Designing a minibinder for an Agromyces dihydrodipicolinate synthase family protein

The target was a dihydrodipicolinate synthase family protein from Agromyces sp. Soil535.

Target sequence: MNTIATETGLGIVLQDYPVASRVSVTSSHVIEIVGRSDAIVAVKSEAPPTSVAISDITTATDLPVFGGLGGLGLLDELAAGSAGAMTGFSFPEVLSRVVTAWRSGGYEDARTHYIEWLPLVNFEAQPGIGIAIRKASLHLRGIFGSEAVREPGPTMTDVLWSMLRQHHRFLPTHNGRN

Starting minibinder: MRFNLYEEDGKRFVLQGKDIPAPMAIALADYFAREDGYSRVIKDPKTGKLFLFRPDGSVSEIENANLVDTR

Predicted complex (target, then binder):
Amino acid sequence: MNTIATETGLGIVLQDYPVASRVSVTSSHVIEIVGRSDAIVAVKSEAPPTSVAISDITTATDLPVFGGLGGLGLLDELAAGSAGAMTGFSFPEVLSRVVTAWRSGGYEDARTHYIEWLPLVNFEAQPGIGIAIRKASLHLRGIFGSEAVREPGPTMTDVLWSMLRQHHRFLPTHNGRN
Amino acid sequence: MRFNLYEEDGKRFVLQGKDIPAPMAIALADYFAREDGYSRVIKDPKTGKLFLFRPDGSVSEIENANLVDTR
């Protein structure tokens, strides 16, 4: 169990994290671990099917449960009782806004805010290339200043750059937020 | 609160992003460490505190790291 420093406003977050092993951790294992520790302040659940795992954990504990997996399942995970998503989506403030809309207006409000971003969420969530796309998108935003792309992993191609730039051109227009 | 975010490059950690809001820096450090297999360090510039994010998903406060702030 790993500790995140409290000076940042963070407690210990238990991650249901599949390692590069052939074994996955079940919801009942997560529930057992949470029941034994007062230091755990949240759970991040990424075991598919994520809505089922989140529903099981939120039913068994009072801790906030977060999804992941690029935010692609966010609406259904919120409906299952999640507190949001902890993911590498290149506009994480958008995911926070969707959660706020859920809390104030429920499914319909959250869906309205989320659907506008779904093309980019989906584009970034592609297996095997999502890391490169997210770094490139964060670079376009000016958040990542590094121009280096790590080798030997998959890198952006001209086709992927063209698609990413088009997604950015069609992002929702919001006053005071970007 | 804001952090600078560094990516592992050999024995060094090279600046990846500067002055990032804490929730974003933590989410990005966690995501990239787990997904690309290169550890991340975030630094609180006010206190000098360092937090290491590992590919296995573990996080710990550390005292020292070889940080490179160039490009």
């Amino acid at each position: 169990m790993n500790t995140i420093a409290t000076e940042t406003g963070l407690g210990i977050v238990l991650q249901d994290y599949p390692v590069a092993s052939r074994v996955s951790v079940t919801s009942s294992h997560v529930i057992e671990i949470v029941g034994r520790s007062d230091a755990i302040v949240a759970v991040k659940s990424e075991a598919p099917p994520t809505s089922v795992a989140i529903s099981d954990i939120t039913t068994a504990t009072d801790l906030p449960v977060f999804g992941g997996l690029g935010g692609l399942g966010l609406l259904d995970e919120l409906a299952a009782g999640s507190a949001g998503a902890m993911t590498g989506f290149s506009f994480p403030e958008v995911l926070s806004r969707v959660v706020t809309a859920w809390r104030s207006g429920g499914y319909e409000d959250a869906r309205t805010h989320y659907i506008e971003w779904l093309p980019l969420v989906n584009f970034e969530a592609q297996p095997g290339i999502g890391i490169a796309i997210r770094k490139a998108s964060l670079h376009l935003r000016g958040i990542f200043g590094s121009e280096a792309v790590r080798e030997p992993g998959p890198t952006m191609t001209d086709v992927l750059w063209s698609m990413l730039r088009q997604h950015h051109r069609f992002l929702p227009t919001h006053n005071g937020r970007n | 609160m804001r952090f600078n975010l560094y990516e592992e490059d050999g024995k060094r950690f090279v600046l990846q992003g500067k002055d990032i809001p804490a929730p974003m820096a933590i989410a990005l450090a966690d995501y990239f460490a787990r997904e690309d297999g290169y550890s991340r360090v975030i630094k609180d510039p006010k206190t000098g505190k360092l937090f290491l994010f590992r590919p296995d998903g573990s996080v710990s406060e550390i005292e020292n790291a070889n940080l490179v702030d160039t490009r």

Every structure and binding effect described here was predicted by computer, not measured.

Trial 1. The binder's substitutions were methionine 1 to glutamate, aspartate 36 to proline and aspartate 56 to asparagine. Asp36 had formed a salt bridge with the target's Lys135, while the others made little or no contact. The variant came out behind in the prediction. None of the new residues engaged the target, and the binder shifted. Proline removed the charge pair and may also have strained the helix.

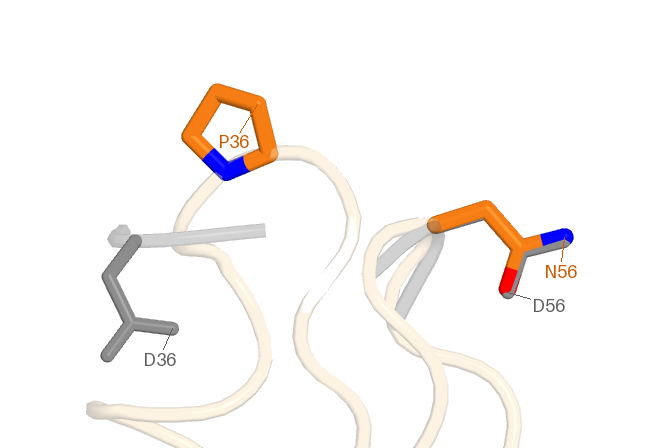
Aspartate 36 to proline and aspartate 56 to asparagine, with the old binder overlaid on the new pose (old side chains gray, new ones orange, and target residues blue whenever close enough to draw). These views use one predicted model apiece and draw its polar contacts as dashes; a bond that most other predictions lack is treated as absent in the text.

Trial 2. Next came methionine 1 to tryptophan, glutamine 16 to histidine, glycine 17 to tyrosine and phenylalanine 51 to leucine. Only Gln16 had been firmly engaged, resting on the target's Phe144 and bonding backbone to backbone with Gly145. The set was expected to hurt. Tyr17 reached the target's Leu138, Phe144 and Gly145, but binder residues 5, 16 and 28 all lost Phe144. The bulky ring may have displaced existing packing.

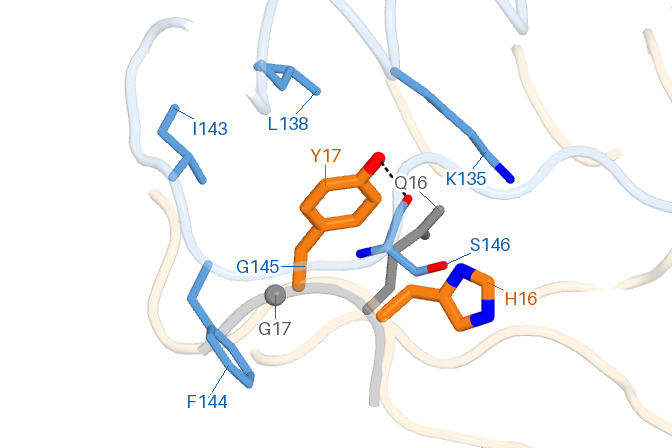
Glutamine 16 to histidine and glycine 17 to tyrosine, with target Lys135, Leu138 and Ile143 through Ser146.

Trial 3. This trial combined methionine 1 to asparagine, phenylalanine 3 to threonine, glutamate 7 to glutamine and glutamine 16 to valine. Glu7 had paired with the target's Lys135 and Arg150, and Gln16 with Phe144 and Gly145. The prediction put the variant behind. Neutral Gln7 lost the salt bridges, and Val16 moved to the target's Ala148, giving up the backbone bond. Either loss could have loosened the binder's strands from this positively charged patch.

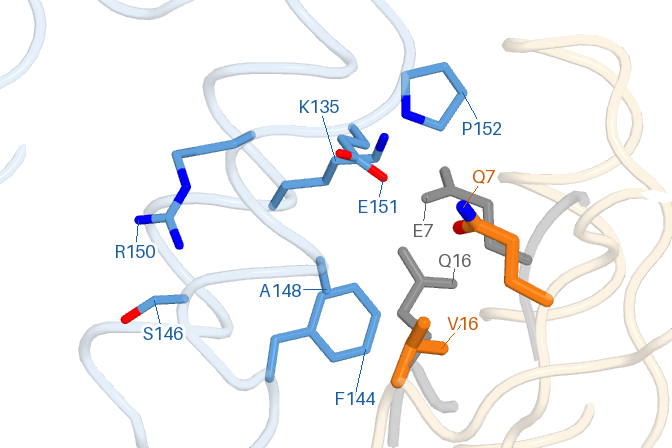
Glutamine 16 to valine and glutamate 7 to glutamine, near target Lys135, Phe144, Ala148 and Arg150.

Trial 4. Lysine 18 to tyrosine, aspartate 30 to phenylalanine and glycine 57 to lysine were tried together. Lys18 had grazed the target's Ile143, Asp30 had paired with Lys44, and Gly57 had been free. They were expected to hurt. Phe30 lay against the target's Gln15 and Met86, while the others made only glancing contact. A ring was perhaps a poor exchange for a polar partner to Lys44.

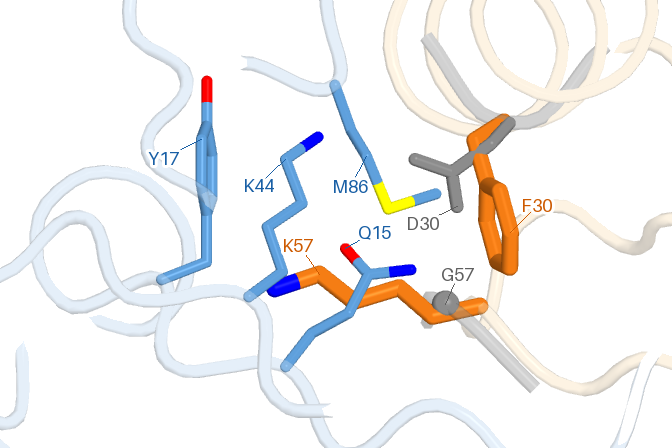
Glycine 57 to lysine and aspartate 30 to phenylalanine, with target Gln15, Tyr17, Lys44 and Met86.

Trial 5. The substitutions were glutamate 7 to alanine, leucine 28 to isoleucine and glutamate 35 to arginine. On the target, Glu7 had held Lys135 and Arg150, Leu28 had met Gly88, Leu138 and Phe144, and Glu35 had touched Ile131. The variant came out about level in the prediction and was not kept. It docked differently, with Ile28 against the target's Thr8 and Met86 and the other new residues unengaged, so the tie said little about the original contacts.

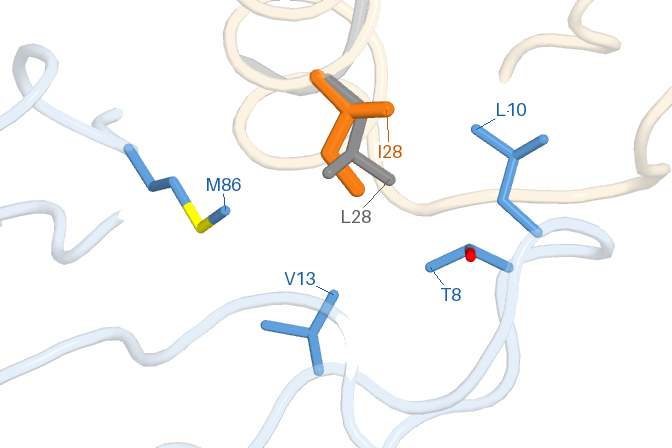
Leucine 28 to isoleucine, with the old binder overlaid on the new pose, near target Thr8, Leu10, Val13 and Met86.

Trial 6. This set was glutamine 16 to glutamate, leucine 28 to phenylalanine, arginine 34 to serine and glycine 48 to lysine. Gln16 and Leu28 had shared the target's Phe144, Arg34 had sat near its like-charged Lys44, and Gly48 had touched nothing. The variant came out ahead in the prediction and became the working design. Glu16 added a salt bridge to the target's Lys135 as Asp36 lost its own, Phe28 extended the packing to Pro92, and Ser34 removed the likely repulsion. Any of these might have contributed.

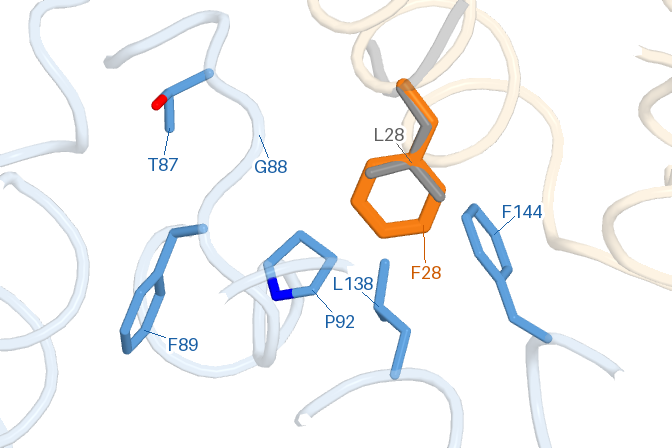
Leucine 28 to phenylalanine, among target Gly88, Pro92, Leu138 and Phe144.

Trial 7. Aspartate 9 to glycine, tyrosine 31 to leucine and valine 59 to serine followed. Asp9 had paired with the target's Arg150, Tyr31 had hydrogen-bonded to Arg134 and the Ile131 backbone, and Val59 had touched Ile4. The combination was expected to hurt badly. Leu31 still met the target's Gly88 and Arg134 but had no hydroxyl to bond with, Gly9 lost the salt bridge, and Ser59 made no lasting contact. The missing polar links were a plausible cause.

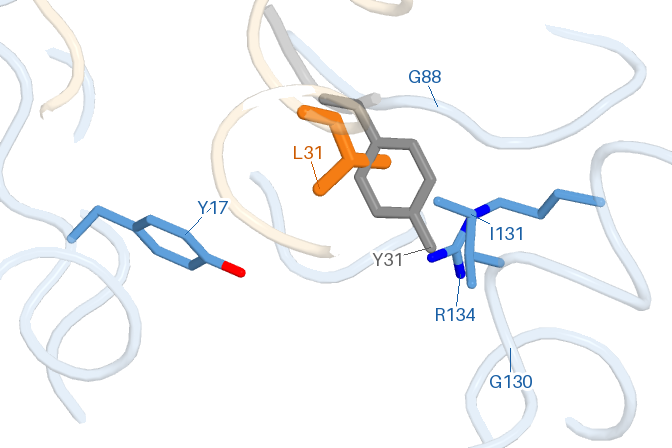
Tyrosine 31 to leucine, with target Tyr17, Gly88, Gly130, Ile131 and Arg134.

Trial 8. This trial made aspartate 9 to tryptophan, glutamate 16 to glutamine and phenylalanine 28 to tyrosine. The acids had paired with the target's Arg150 and Lys135 respectively, and Phe28 had occupied the patch by Pro92 and Leu138. The variant fell behind in the prediction. Trp9 lay on the target's Ala148 and Arg150, and Tyr28 bonded to the Phe89 backbone but left Pro92. These gains apparently did not make up for the lost salt bridges and packing.

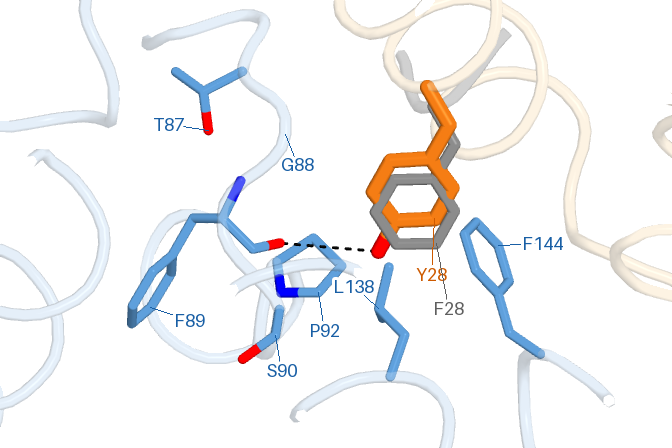
Phenylalanine 28 to tyrosine, near target Gly88, Phe89, Pro92, Leu138 and Phe144.

Trial 9. The only substitution was arginine 40 to tyrosine. Arg40 had stood close to the target's Lys135, one positive charge beside another. The change was expected to hurt. Yet Tyr40 hydrogen-bonded to that lysine, and the binder's Asp36 regained its salt bridge there. These contacts did not explain the result.

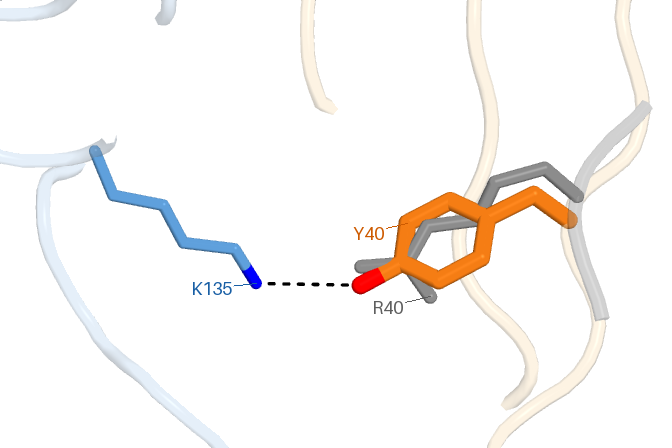
Arginine 40 to tyrosine, beside target Lys135.

Trial 10. Phenylalanine 28 to arginine was tried alone. The ring had nestled among the target's Gly88, Pro92, Leu138 and Phe144. The variant came out far behind in the prediction, and the binder could not be placed reliably. Burying a charge in this nonpolar patch was probably too costly.

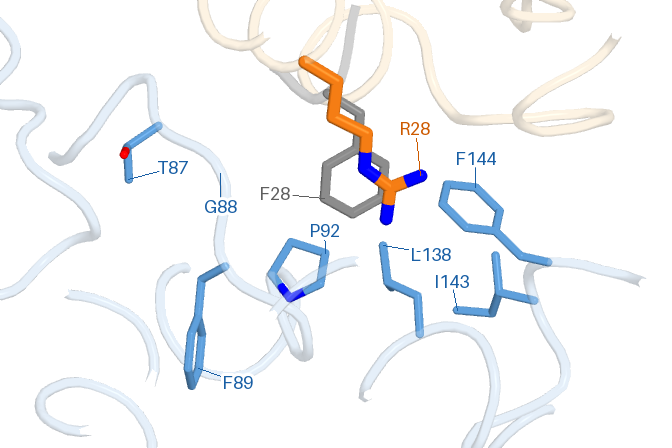
Phenylalanine 28 to arginine, with target Gly88, Pro92, Leu138, Ile143 and Phe144.

Trial 11. Next were glutamate 16 to methionine, serine 34 to tyrosine and proline 55 to methionine. Only Glu16 had engaged the target, at Lys135, Phe144 and Gly145. The prediction left this variant behind. Met16 kept the packing and backbone bond but not the salt bridge, and the others added almost nothing. That suggested the charge at position 16 was useful.

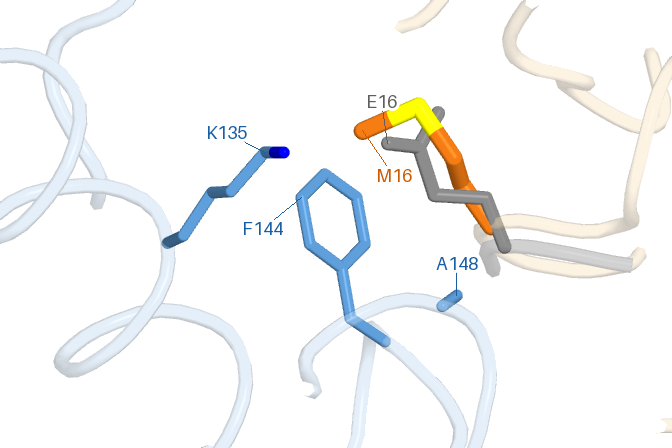
Glutamate 16 to methionine, with target Lys135, Phe144 and Ala148.

Trial 12. Methionine 24 to aspartate changed a helix residue that had leaned on the target's Pro92. It was expected to help, and the variant became the working design. Asp24 still touched Pro92, while the binder's Ala27 gained the target's Met86 and Val59 left Ile4. The shorter side chain may have let the helix settle differently, though the contacts offered no clear reason.

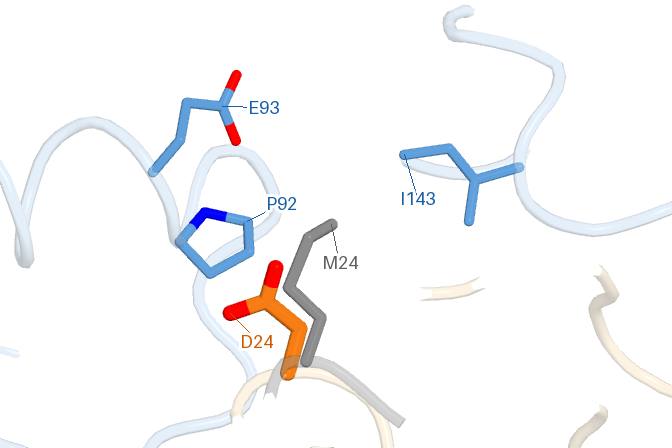
Methionine 24 to aspartate, near target Pro92, Glu93 and Ile143.

Trial 13. Lysine 18 to valine altered a strand residue that had only brushed the target's Ile143. The variant came out far behind in the prediction, with no trustworthy binding arrangement. So faint a contact could not account for this, and the lysine may have mattered to the binder's own structure.

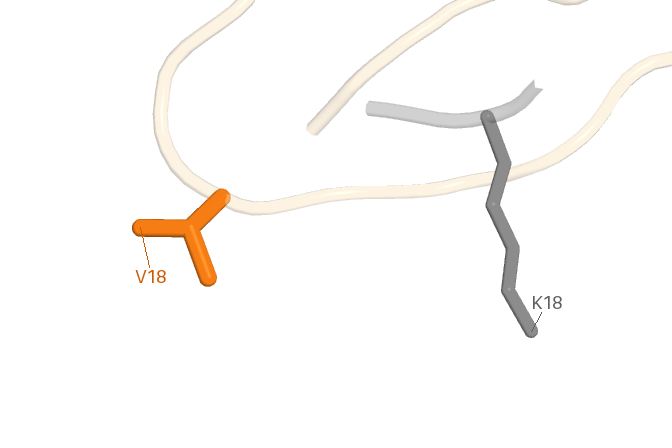
Lysine 18 to valine, with the variant overlaid on the earlier pose and no target residue close enough to draw.

Trial 14. The substitutions were glutamate 7 to aspartate, alanine 22 to proline, aspartate 24 to glutamate and lysine 49 to glutamate. Glu7 had reached the target's Lys135 and Arg150, Asp24 had touched Pro92, and the others had been unengaged. Together they were expected to hurt severely. No dependable placement emerged. A shortened acid at 7 or a proline in the helix could have been responsible, but neither was tested alone.

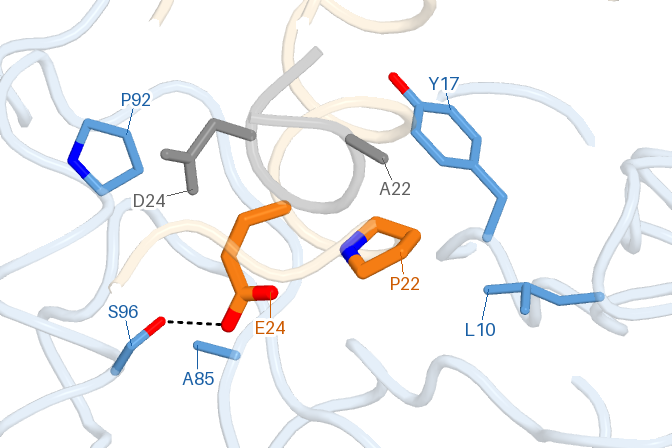
Aspartate 24 to glutamate and alanine 22 to proline, with target Leu10, Tyr17, Ala85, Pro92 and Ser96.

Trial 15. Valine 59 to isoleucine enlarged a residue that had skimmed the target's Thr6 and Ile12. It was expected to make little difference, and the working design stayed. The binder moved somewhat and Ile59 just grazed the target's Val13, so the extra carbon apparently found little to grip.

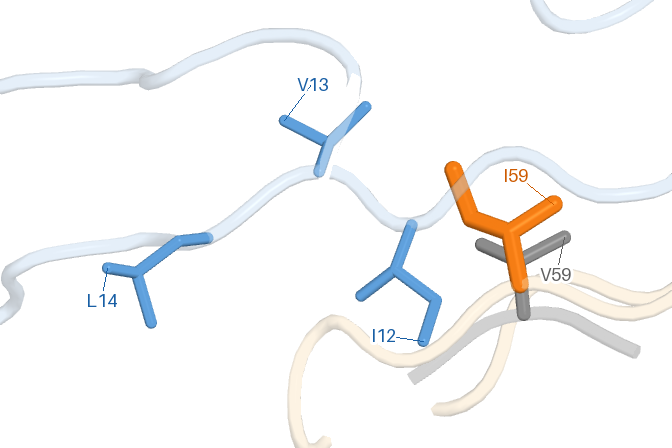
Valine 59 to isoleucine, beside target Ile12, Val13 and Leu14.

Trial 16. This trial combined alanine 27 to serine, aspartate 30 to glutamine and arginine 71 to glutamine. Ala27 had touched the target's Met86, Asp30 had paired with Lys44, and Arg71 had been free. The variant came out ahead in the prediction and became the working design. Ser27 kept its contact, and Gln30 hydrogen-bonded to the target's Gln15 and Lys44 while resting on Met86. As the binder shifted, its Ser34 bonded to Gln15, and its Gly57 and Val59 paired backbones with the target's Val13 and Gly11. This wider network probably helped, though no single substitution could be credited.

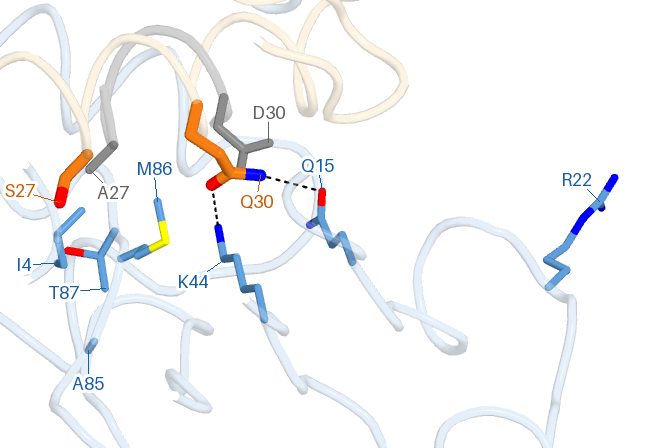
Aspartate 30 to glutamine and alanine 27 to serine, near target Gln15, Lys44 and Met86.

Trial 17. Isoleucine 26 to leucine, phenylalanine 28 to leucine, phenylalanine 32 to tyrosine and glycine 57 to leucine came together. Ile26 had grazed the target's Met86, the rings had flanked Leu138, and Gly57 had bonded to Val13. The set was expected to hurt greatly. Tyr32 gained a bond to the target's Lys135 backbone, but Leu28 lost Pro92, and Leu57 traded its backbone pairing for contact with Gln15. The binder's Gln30 and Ser34 stopped bonding to that glutamine, perhaps crowded out by Leu57.

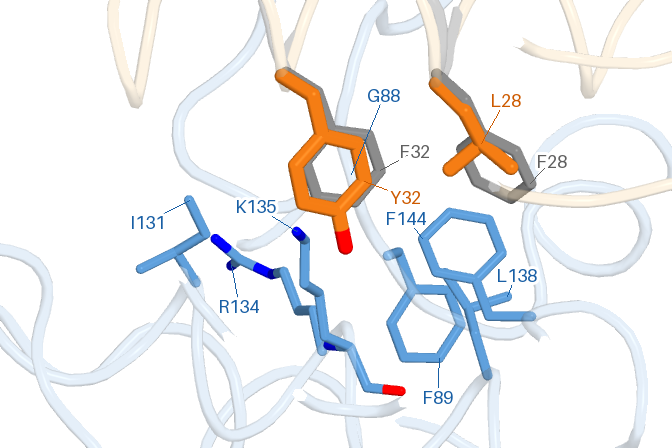
Phenylalanine 32 to tyrosine and phenylalanine 28 to leucine, with target Gly88, Ile131, Lys135, Leu138 and Phe144.

Trial 18. Tyrosine 31 to leucine was tried on its own. Tyr31 had lain against the target's Thr87, Gly88 and Arg134, hydrogen-bonding to the arginine. The variant landed far behind in the prediction. Leu31 lost Thr87 and the hydrogen bond, and the binder's Ser27, Gln30 and Ser34 each lost a contact. A new salt bridge from its Glu35 to Arg134 did not compensate. The tyrosine likely steadied the whole helix, which would also fit trial 7.

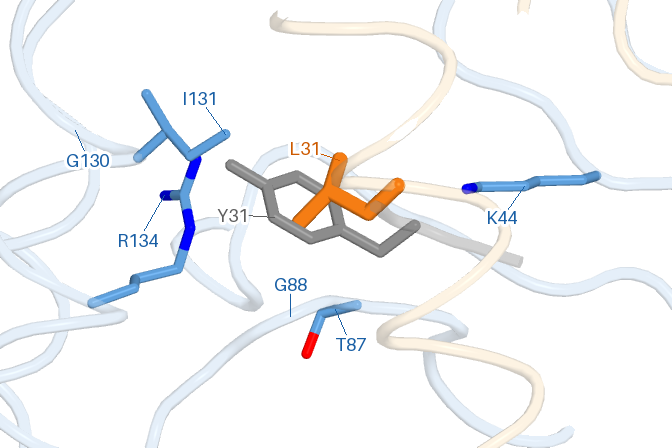
Tyrosine 31 to leucine, near target Thr87, Gly88, Ile131 and Arg134.

The best design came from trial 16 and also carried the substitutions of trials 6 and 12. It came out far ahead of the start in the prediction, with a confidently modelled interface.

Final minibinder: MRFNLYEEDGKRFVLEGKDIPAPDAISFAQYFASEDGYSRVIKDPKTKKLFLFRPDGSVSEIENANLVDTQ

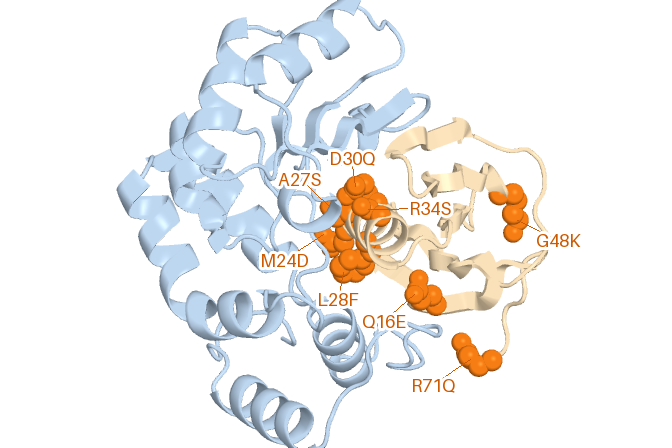
The final complex, with the target pale blue, the binder pale orange and side chains that differ from the start as orange spheres.

For this target, the predictions favored a helix with an aromatic center. The binder's Phe28 and Phe32 covered the nonpolar surface around the target's Pro92, Ile131, Leu138 and Phe144, while Tyr31 supplied both a ring and a hydrogen bond at Arg134. The evidence was clearest for Phe28 and Tyr31, each replaced alone at a large predicted cost. Aspartate beat methionine at binder position 24.

Around that center, the favored design placed acids at binder positions 7, 9 and 16, facing the target's Lys135 and Arg150. Neutral, polar Gln30 and Ser34 suited the area around the target's Gln15 and Lys44, and the backbones of the binder's Gly57 and Val59 paired with a target strand. Support for these choices came mostly from combined substitutions.

The predictions argued against arginine at binder position 28, leucine at 31, valine at 18 and tyrosine at 40. More tentatively, they also disfavored prolines in the helix and large side chains at 17 and 57.